# Fitting a minibinder to an HxlR family regulator

This site on a bacterial HxlR family transcriptional regulator poses a problem of mixed chemistry. Glutamates and arginines lie close together, interspersed with small nonpolar patches and exposed backbone. A binder has to cover the greasy parts while finding partners for the polar groups it buries.

The target sequence is: MSSRLARSTCPVSRTVDIVGDKWTLMILRDAFEGLSRFSQFQRSLGVAKNILSGRLQHLVEAGVMESRPDAGGSSYREYVLTPKGEKLFHLMVALREWGADNAFTDDEPRTAYVDSRTGAALPRLQYQSPGGDEIKPEHTRPVRPDGWVAP

The 93-residue starting binder is: DREREDRWTRLSLRQLRRHLARTAYGNPGNPEIQRLARRVIRRIERALEASPERQREVLRRAKRALYPDDADDDGDGGNFSERTLRRAAAAVA

Each round makes several substitutions in the template, the best binder so far. All structures and binding effects here come from computation, not experiment.

1. What do R18I, R22K and Y67R do? Binder Arg18 touches the target's Phe32 and pairs with its Glu86, while Arg22 pairs with target Glu33 and Tyr67 rests against target Arg37. The combination is predicted to weaken binding. Lys22 keeps its salt bridge, but Ile18 settles against the target's Glu33 and Gly34, and Arg67 turns to its Gly72. Losing the charge pair at position 18 is one plausible cost.

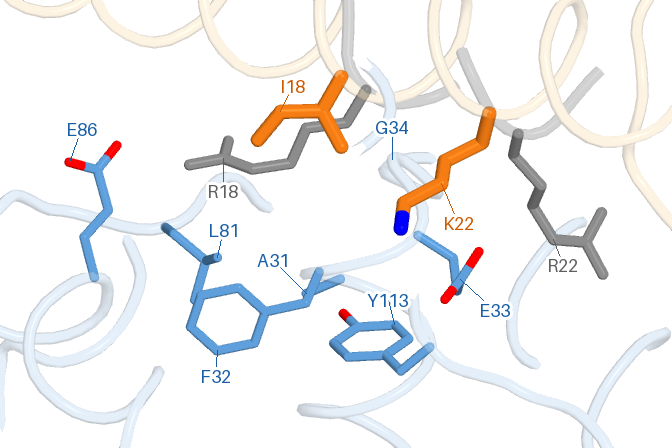
R18I and R22K near target Phe32, Glu33 and Glu86, with old side chains gray, new ones orange and target residues blue. Dashes in these pictures mark polar contacts in a single prediction; some don't hold up in repeat predictions, and the text doesn't count them.

2. How about S12A, A65G, N79D and R86E? Only Ser12 has a steady contact, a hydrogen bond from the binder's first helix to target Glu78. Predicted binding strengthens, and this variant becomes the template. Ala12 just grazes target Val80, the other new residues make no lasting contact, and binder Tyr67 gains a hydrogen bond to target Gln40. The serine's bond appears dispensable, though the gain cannot be assigned to any one substitution.

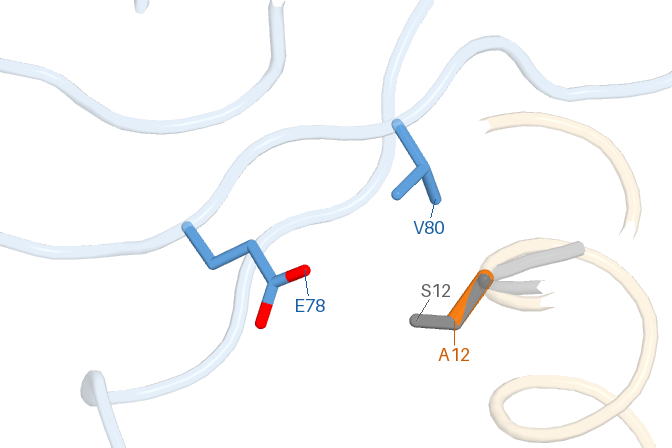
S12A beside target Glu78 and Val80.

3. What follows from reversing charges with E5R, R7E and R14E? These first-helix residues form salt bridges with the target's Arg68, Glu66 and Glu86, respectively. Weaker binding is predicted. All those bridges disappear: Arg5 only brushes target Arg68, Glu7 lies against target Pro83, and Glu14 has no steady partner. New contacts elsewhere apparently fail to offset the combined loss.

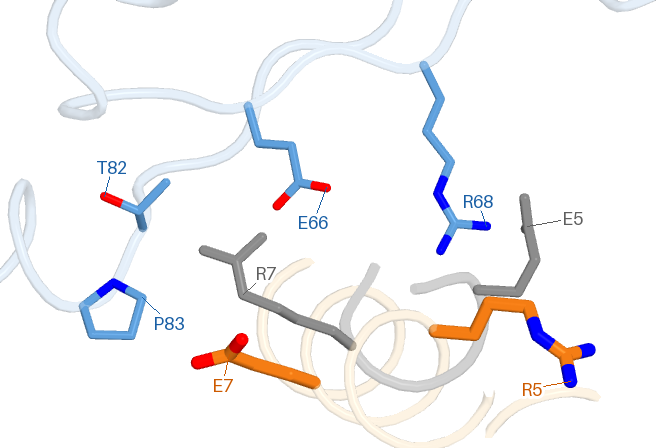
R7E and E5R near target Glu66, Arg68 and Pro83.

4. Where do R4M, L11R, K63I and D74E lead? Binder Arg4 skims the target's Arg68, and Leu11 sits against its Glu66, Val80 and Thr82. Lys63, in the third helix, pairs with target Glu78, and loop residue Asp74 with target Arg43. The set is predicted to weaken binding greatly, and the binder shifts position. Arg11 now pairs with target Glu66, while binder Arg7 and Arg14 lose their bridges, as do positions 63 and 74. A charge in the leucine's partly nonpolar seat may contribute to the rearrangement.

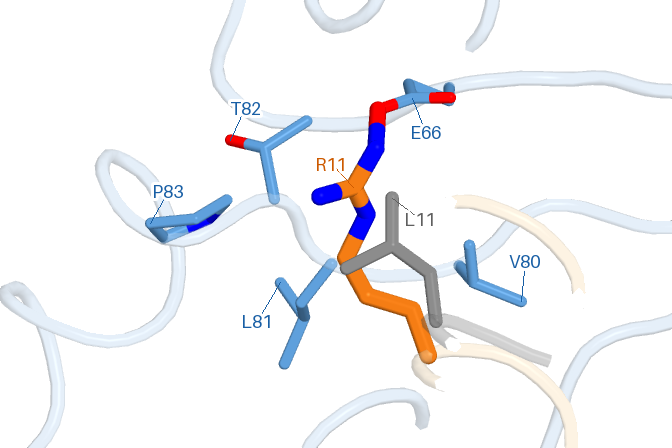
L11R among target Glu66, Val80, Thr82 and Pro83.

5. What comes of R7N, L11Y, Y25I and K63H? In the template, Arg7 and Lys63 pair with the target's Glu66 and Glu78, Leu11 covers its Val80 and Thr82, and Tyr25 meets its Val114 and Ser116. Predicted binding falls sharply, and the binder cannot be placed reliably. With no contacts to inspect, the suspects are the removal of positive charges and a bulky ring at position 11.

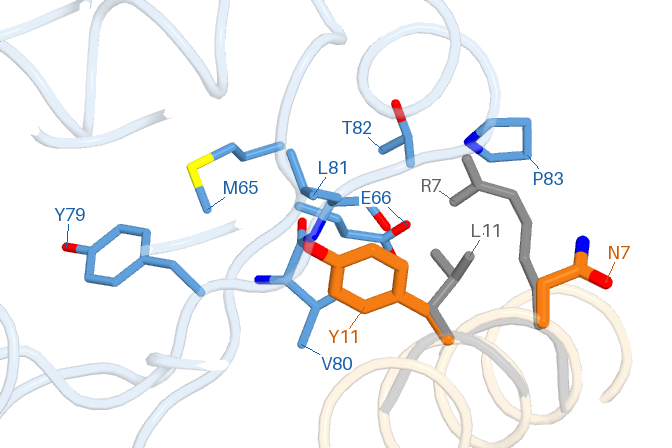
L11Y and R7N, overlaid on the template's pose, near target Glu66, Val80 and Thr82.

6. What is the effect of W8D, A12M and D72E? Binder Trp8 spreads across the target's Glu66, Ser67, Arg68, Glu78 and Val80. Ala12 grazes that same valine, and Asp72 has no steady partner. The trio is predicted to weaken binding severely, leaving no trustworthy arrangement. Aspartate would probably be a poor substitute for the broad indole ring, covering less surface and bringing negative charge near target glutamates.

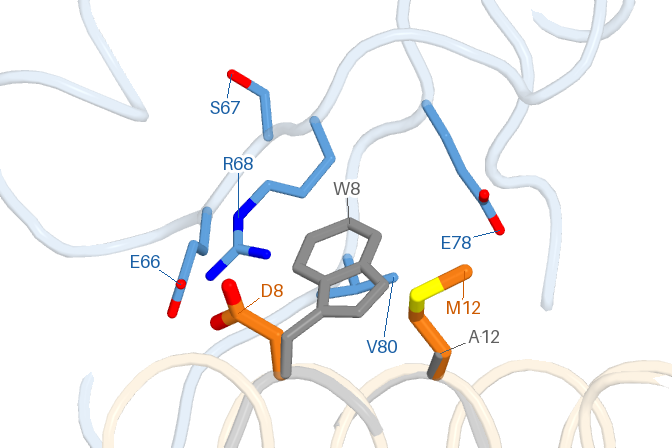
W8D and A12M, overlaid on the template's pose, near target Glu66, Arg68, Glu78 and Val80.

7. How does the binder respond to T9V, H19Q and Y25F? Thr9 makes no lasting contact, His19 touches the target's Gly34, and Tyr25 touches its Val114 and Ser116. The variant is predicted to bind more weakly. Each new residue has the same contacts as its predecessor, so the contacts leave this result unexplained.

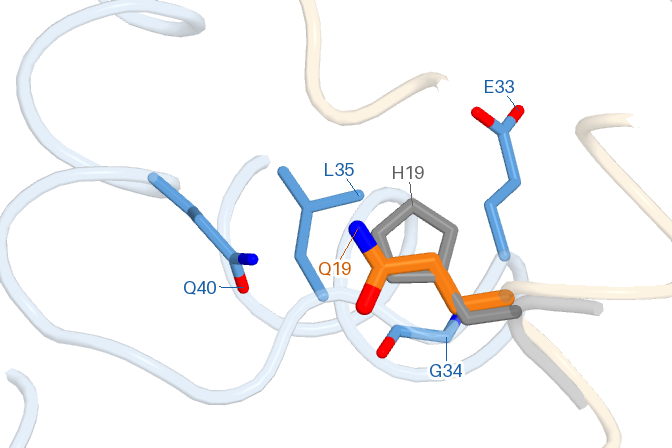
H19Q beside target Glu33, Gly34 and Leu35.

8. What about L11F, R18P and Y67F? Binder Leu11 lies against the target's Glu66, Val80 and Thr82, and Arg18 pairs with its Glu86. Tyr67 touches target Arg37 and hydrogen-bonds to target Gln40. Much weaker binding is predicted, with no dependable pose. Proline likely disturbs the first helix as well as removing a salt bridge, and Phe67 lacks the hydroxyl that tyrosine offers for hydrogen bonding.

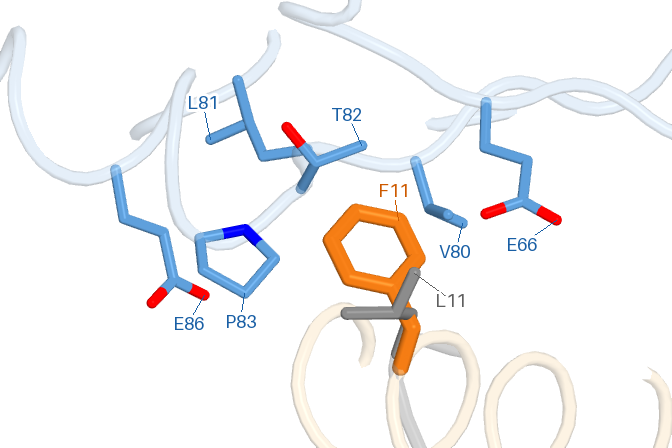
L11F, overlaid on the template's pose, near target Val80, Thr82 and Pro83.

9. What changes with E5D, Y25F and G75D? Binder Glu5 pairs with the target's Arg68, Tyr25 meets its Val114 and Ser116, and loop residue Gly75 has no steady contact. These substitutions are predicted to strengthen binding, and all pass into the template. Asp5 retains the bridge, Phe25 stays on target Val114, and Asp75 lightly touches target Gln40. An acid may suit this loop because target Arg43 is nearby. Y25F also appeared in round 7, so it does not decide the outcome alone.

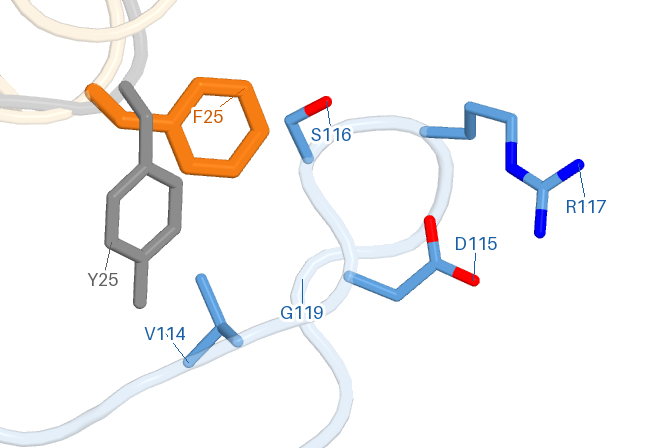
Y25F near target Val114 and Ser116.

10. How do W8Q, Q15I and G77Q play out? Binder Trp8 covers the target patch around Arg68 and Val80, Gln15 hydrogen-bonds to the backbone of target Ala31 and Leu35, and Gly77 has no regular partner. Predicted binding drops steeply, and the model finds no convincing placement. Isoleucine's side chain cannot hydrogen-bond, and glutamine covers less than tryptophan, so either could be responsible.

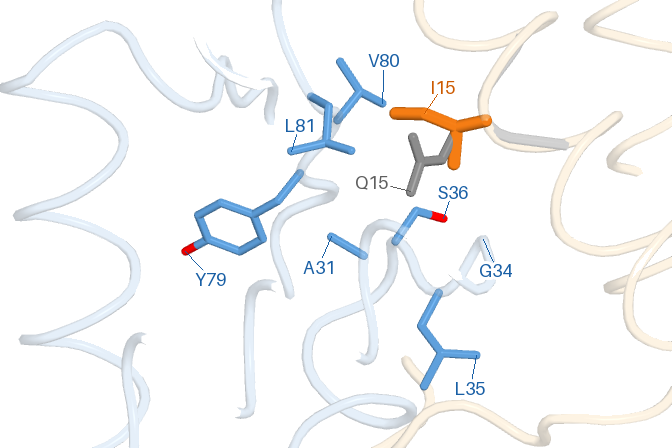
Q15I, overlaid on the template's pose, near target Ala31, Gly34, Leu35 and Val80.

11. What do R22K, F25Y and G77A bring? Binder Arg22 touches the target's Glu33 and Phe25 its Val114, while Gly77 makes no steady contact. Predicted binding is essentially unchanged, and the template stays. Lys22 and Tyr25 keep the same neighbors, and Ala77 adds contact with the target's Gln40, Arg43 and Ser44. These spots seem to tolerate conservative swaps.

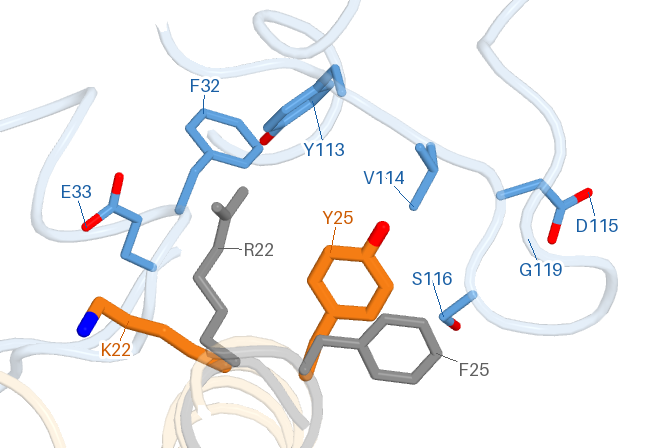
F25Y and R22K near target Glu33, Val114 and Ser116.

12. What happens with R7L, R22E and F25Y? Binder Arg7 pairs with the target's Glu66, Arg22 lies against its Glu33, and Phe25 touches its Val114. The set is predicted to weaken binding markedly, and the pose becomes uncertain. Tyr25 was tolerated in round 11, which points toward the other substitutions. Glu22 would face a like charge on target Glu33, and Leu7 cannot form a salt bridge.

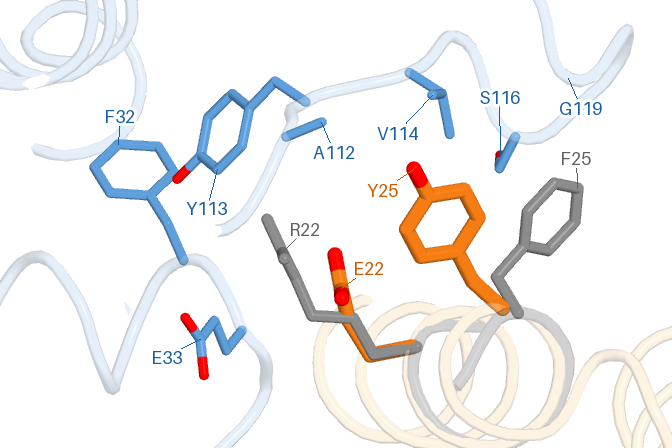
R22E and F25Y, overlaid on the template's pose, near target Glu33 and Val114.

13. How do Q15A, R18H, F25Y and D76N fare? Binder Gln15 bonds to the target's backbone and Phe25 touches its Val114, while Arg18 and Asp76 pair with its Glu86 and Arg43. Far weaker binding is predicted, without a reliable structure for the complex. Alanine removes the hydrogen-bonding amide, and histidine and asparagine are poor replacements for charged partners, so several losses probably add up.

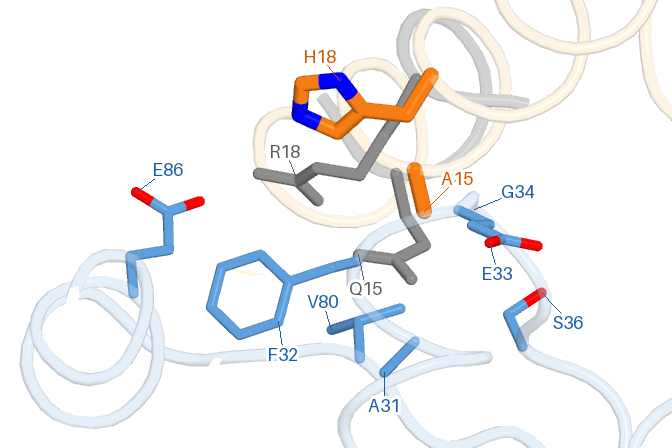
Q15A and R18H near target Ala31, Phe32, Gly34 and Glu86.

14. What results from D5E, H19Q and K63R? Binder Asp5 pairs with the target's Arg68, His19 touches its Gly34 and Leu35, and Lys63 pairs with its Glu78. These swaps are predicted to weaken binding substantially. Glu5 trades the bridge for contact with target Pro69, and Gln19 loses touch with target Leu35. Arg63 keeps its bridge but comes close to the target's Arg37 and Arg68, where repulsion is plausible. Glu5 formed a bridge in earlier templates, so its behavior seems to depend on context.

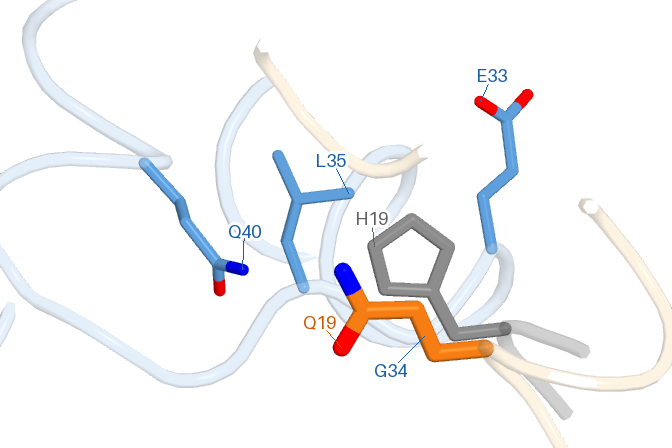
H19Q near target Gly34, Leu35 and Gln40.

15. Where do W8H, L11Q, D76W and G77W take the design? Binder Trp8 and Leu11 share target Val80, Asp76 pairs with target Arg43, and Gly77 has no steady contact. Predicted binding suffers heavily. His8 keeps most of the tryptophan's neighbors except target Glu78, and Gln11 hydrogen-bonds to target Glu86, which loses its bridge to binder Arg14. The loop tryptophans reach the target, but the bridge to its Arg43 is gone. Less nonpolar cover and fewer charge pairs may together explain the result.

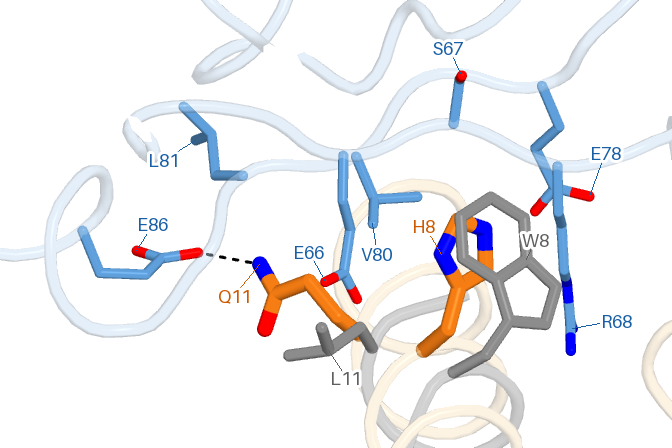
W8H and L11Q near target Arg68, Glu78, Val80 and Glu86.

16. What is the outcome of L11F, F25L and D76E? Binder Leu11 touches the target's Val80 and Thr82, Phe25 touches its Val114, and Asp76 pairs with its Arg43. A large loss of binding is predicted. Phe11 reaches further, to the target's Glu66 and Pro83, and Leu25 adds its Ser116, but Glu76 exchanges the salt bridge for a backbone hydrogen bond with target Gln40. The lost bridge or crowding by the ring may outweigh the extra contact.

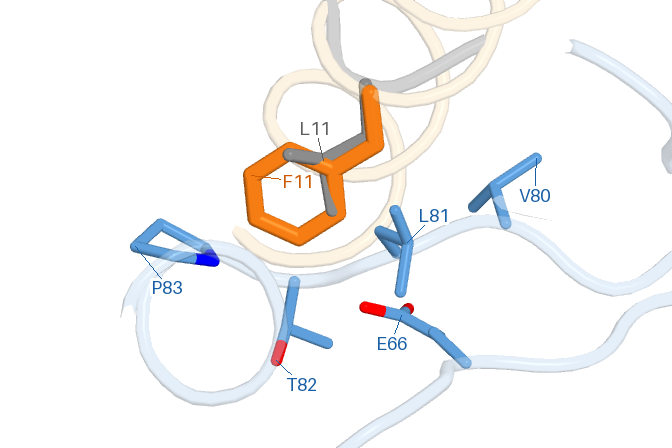
L11F among target Glu66, Val80, Thr82 and Pro83.

17. What do R4H, R7E and T84A do together? Binder Arg4 makes a backbone hydrogen bond with the target's Arg68, Arg7 pairs with its Glu66, and Thr84 has no steady contact. They are predicted to strengthen binding and are kept. His4 now hydrogen-bonds to target Glu66, Glu7 rests on target Pro83, and binder Leu11 shifts from the target's Val80 toward its Pro83 and Glu86. R7E was also part of round 3. Here the histidine may compensate for the lost bridge, and positions 5 and 14 keep their charges.

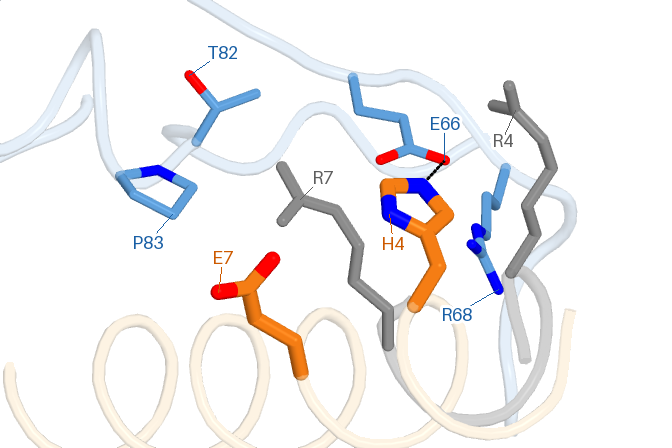
R7E and R4H near target Glu66, Arg68 and Pro83.

The best design combines the substitutions from rounds 2, 9 and 17. It has a confidently modelled interface and is predicted to bind far more strongly than the starting binder.

Its sequence is: DREHDDEWTRLALRQLRRHLARTAFGNPGNPEIQRLARRVIRRIERALEASPERQREVLRRAKRGLYPDDADDDDDGGDFSERALERAAAAVA

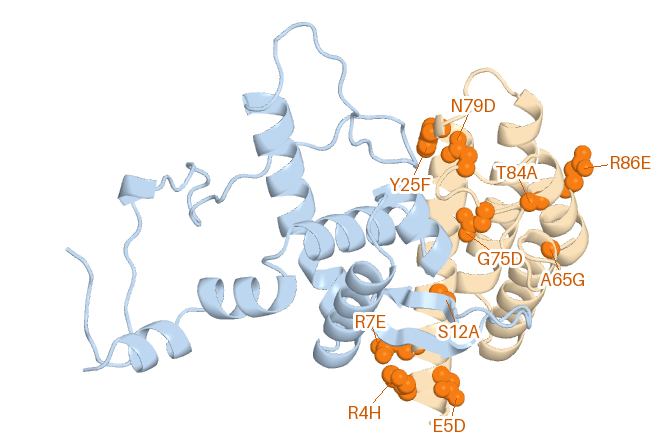
The final complex, with the target pale blue, the binder pale orange and side chains that differ from the start as orange spheres.

What does this target want? Since substitutions always came in groups, single-position preferences remain inferences. The predictions favor a first helix with a broad aromatic, Trp8, over the target's Glu66, Arg68 and Val80, a medium aliphatic, Leu11, at its Thr82 and Pro83, and a small Ala12 beside its Val80. Binder Gln15 supplies an amide for the exposed target backbone, and His19 fits against target Gly34 and Leu35. Binder position 25 accepts either phenylalanine or tyrosine.

Around that core, the predictions favor matched polar partners. Binder Asp5 meets target Arg68, Arg18 meets target Glu86, a basic residue at 22 meets target Glu33, and Lys63 meets target Glu78. The target's Glu66 can take a hydrogen bond from binder His4 in place of a salt bridge. Its Gln40 and Arg43 suit binder Tyr67 and a loop aspartate, Asp75 in the final design.

The predictions argue against shrinking binder Trp8, making position 11 aromatic or polar, removing the amide at 15 or the arginine at 18, and placing like charges face to face.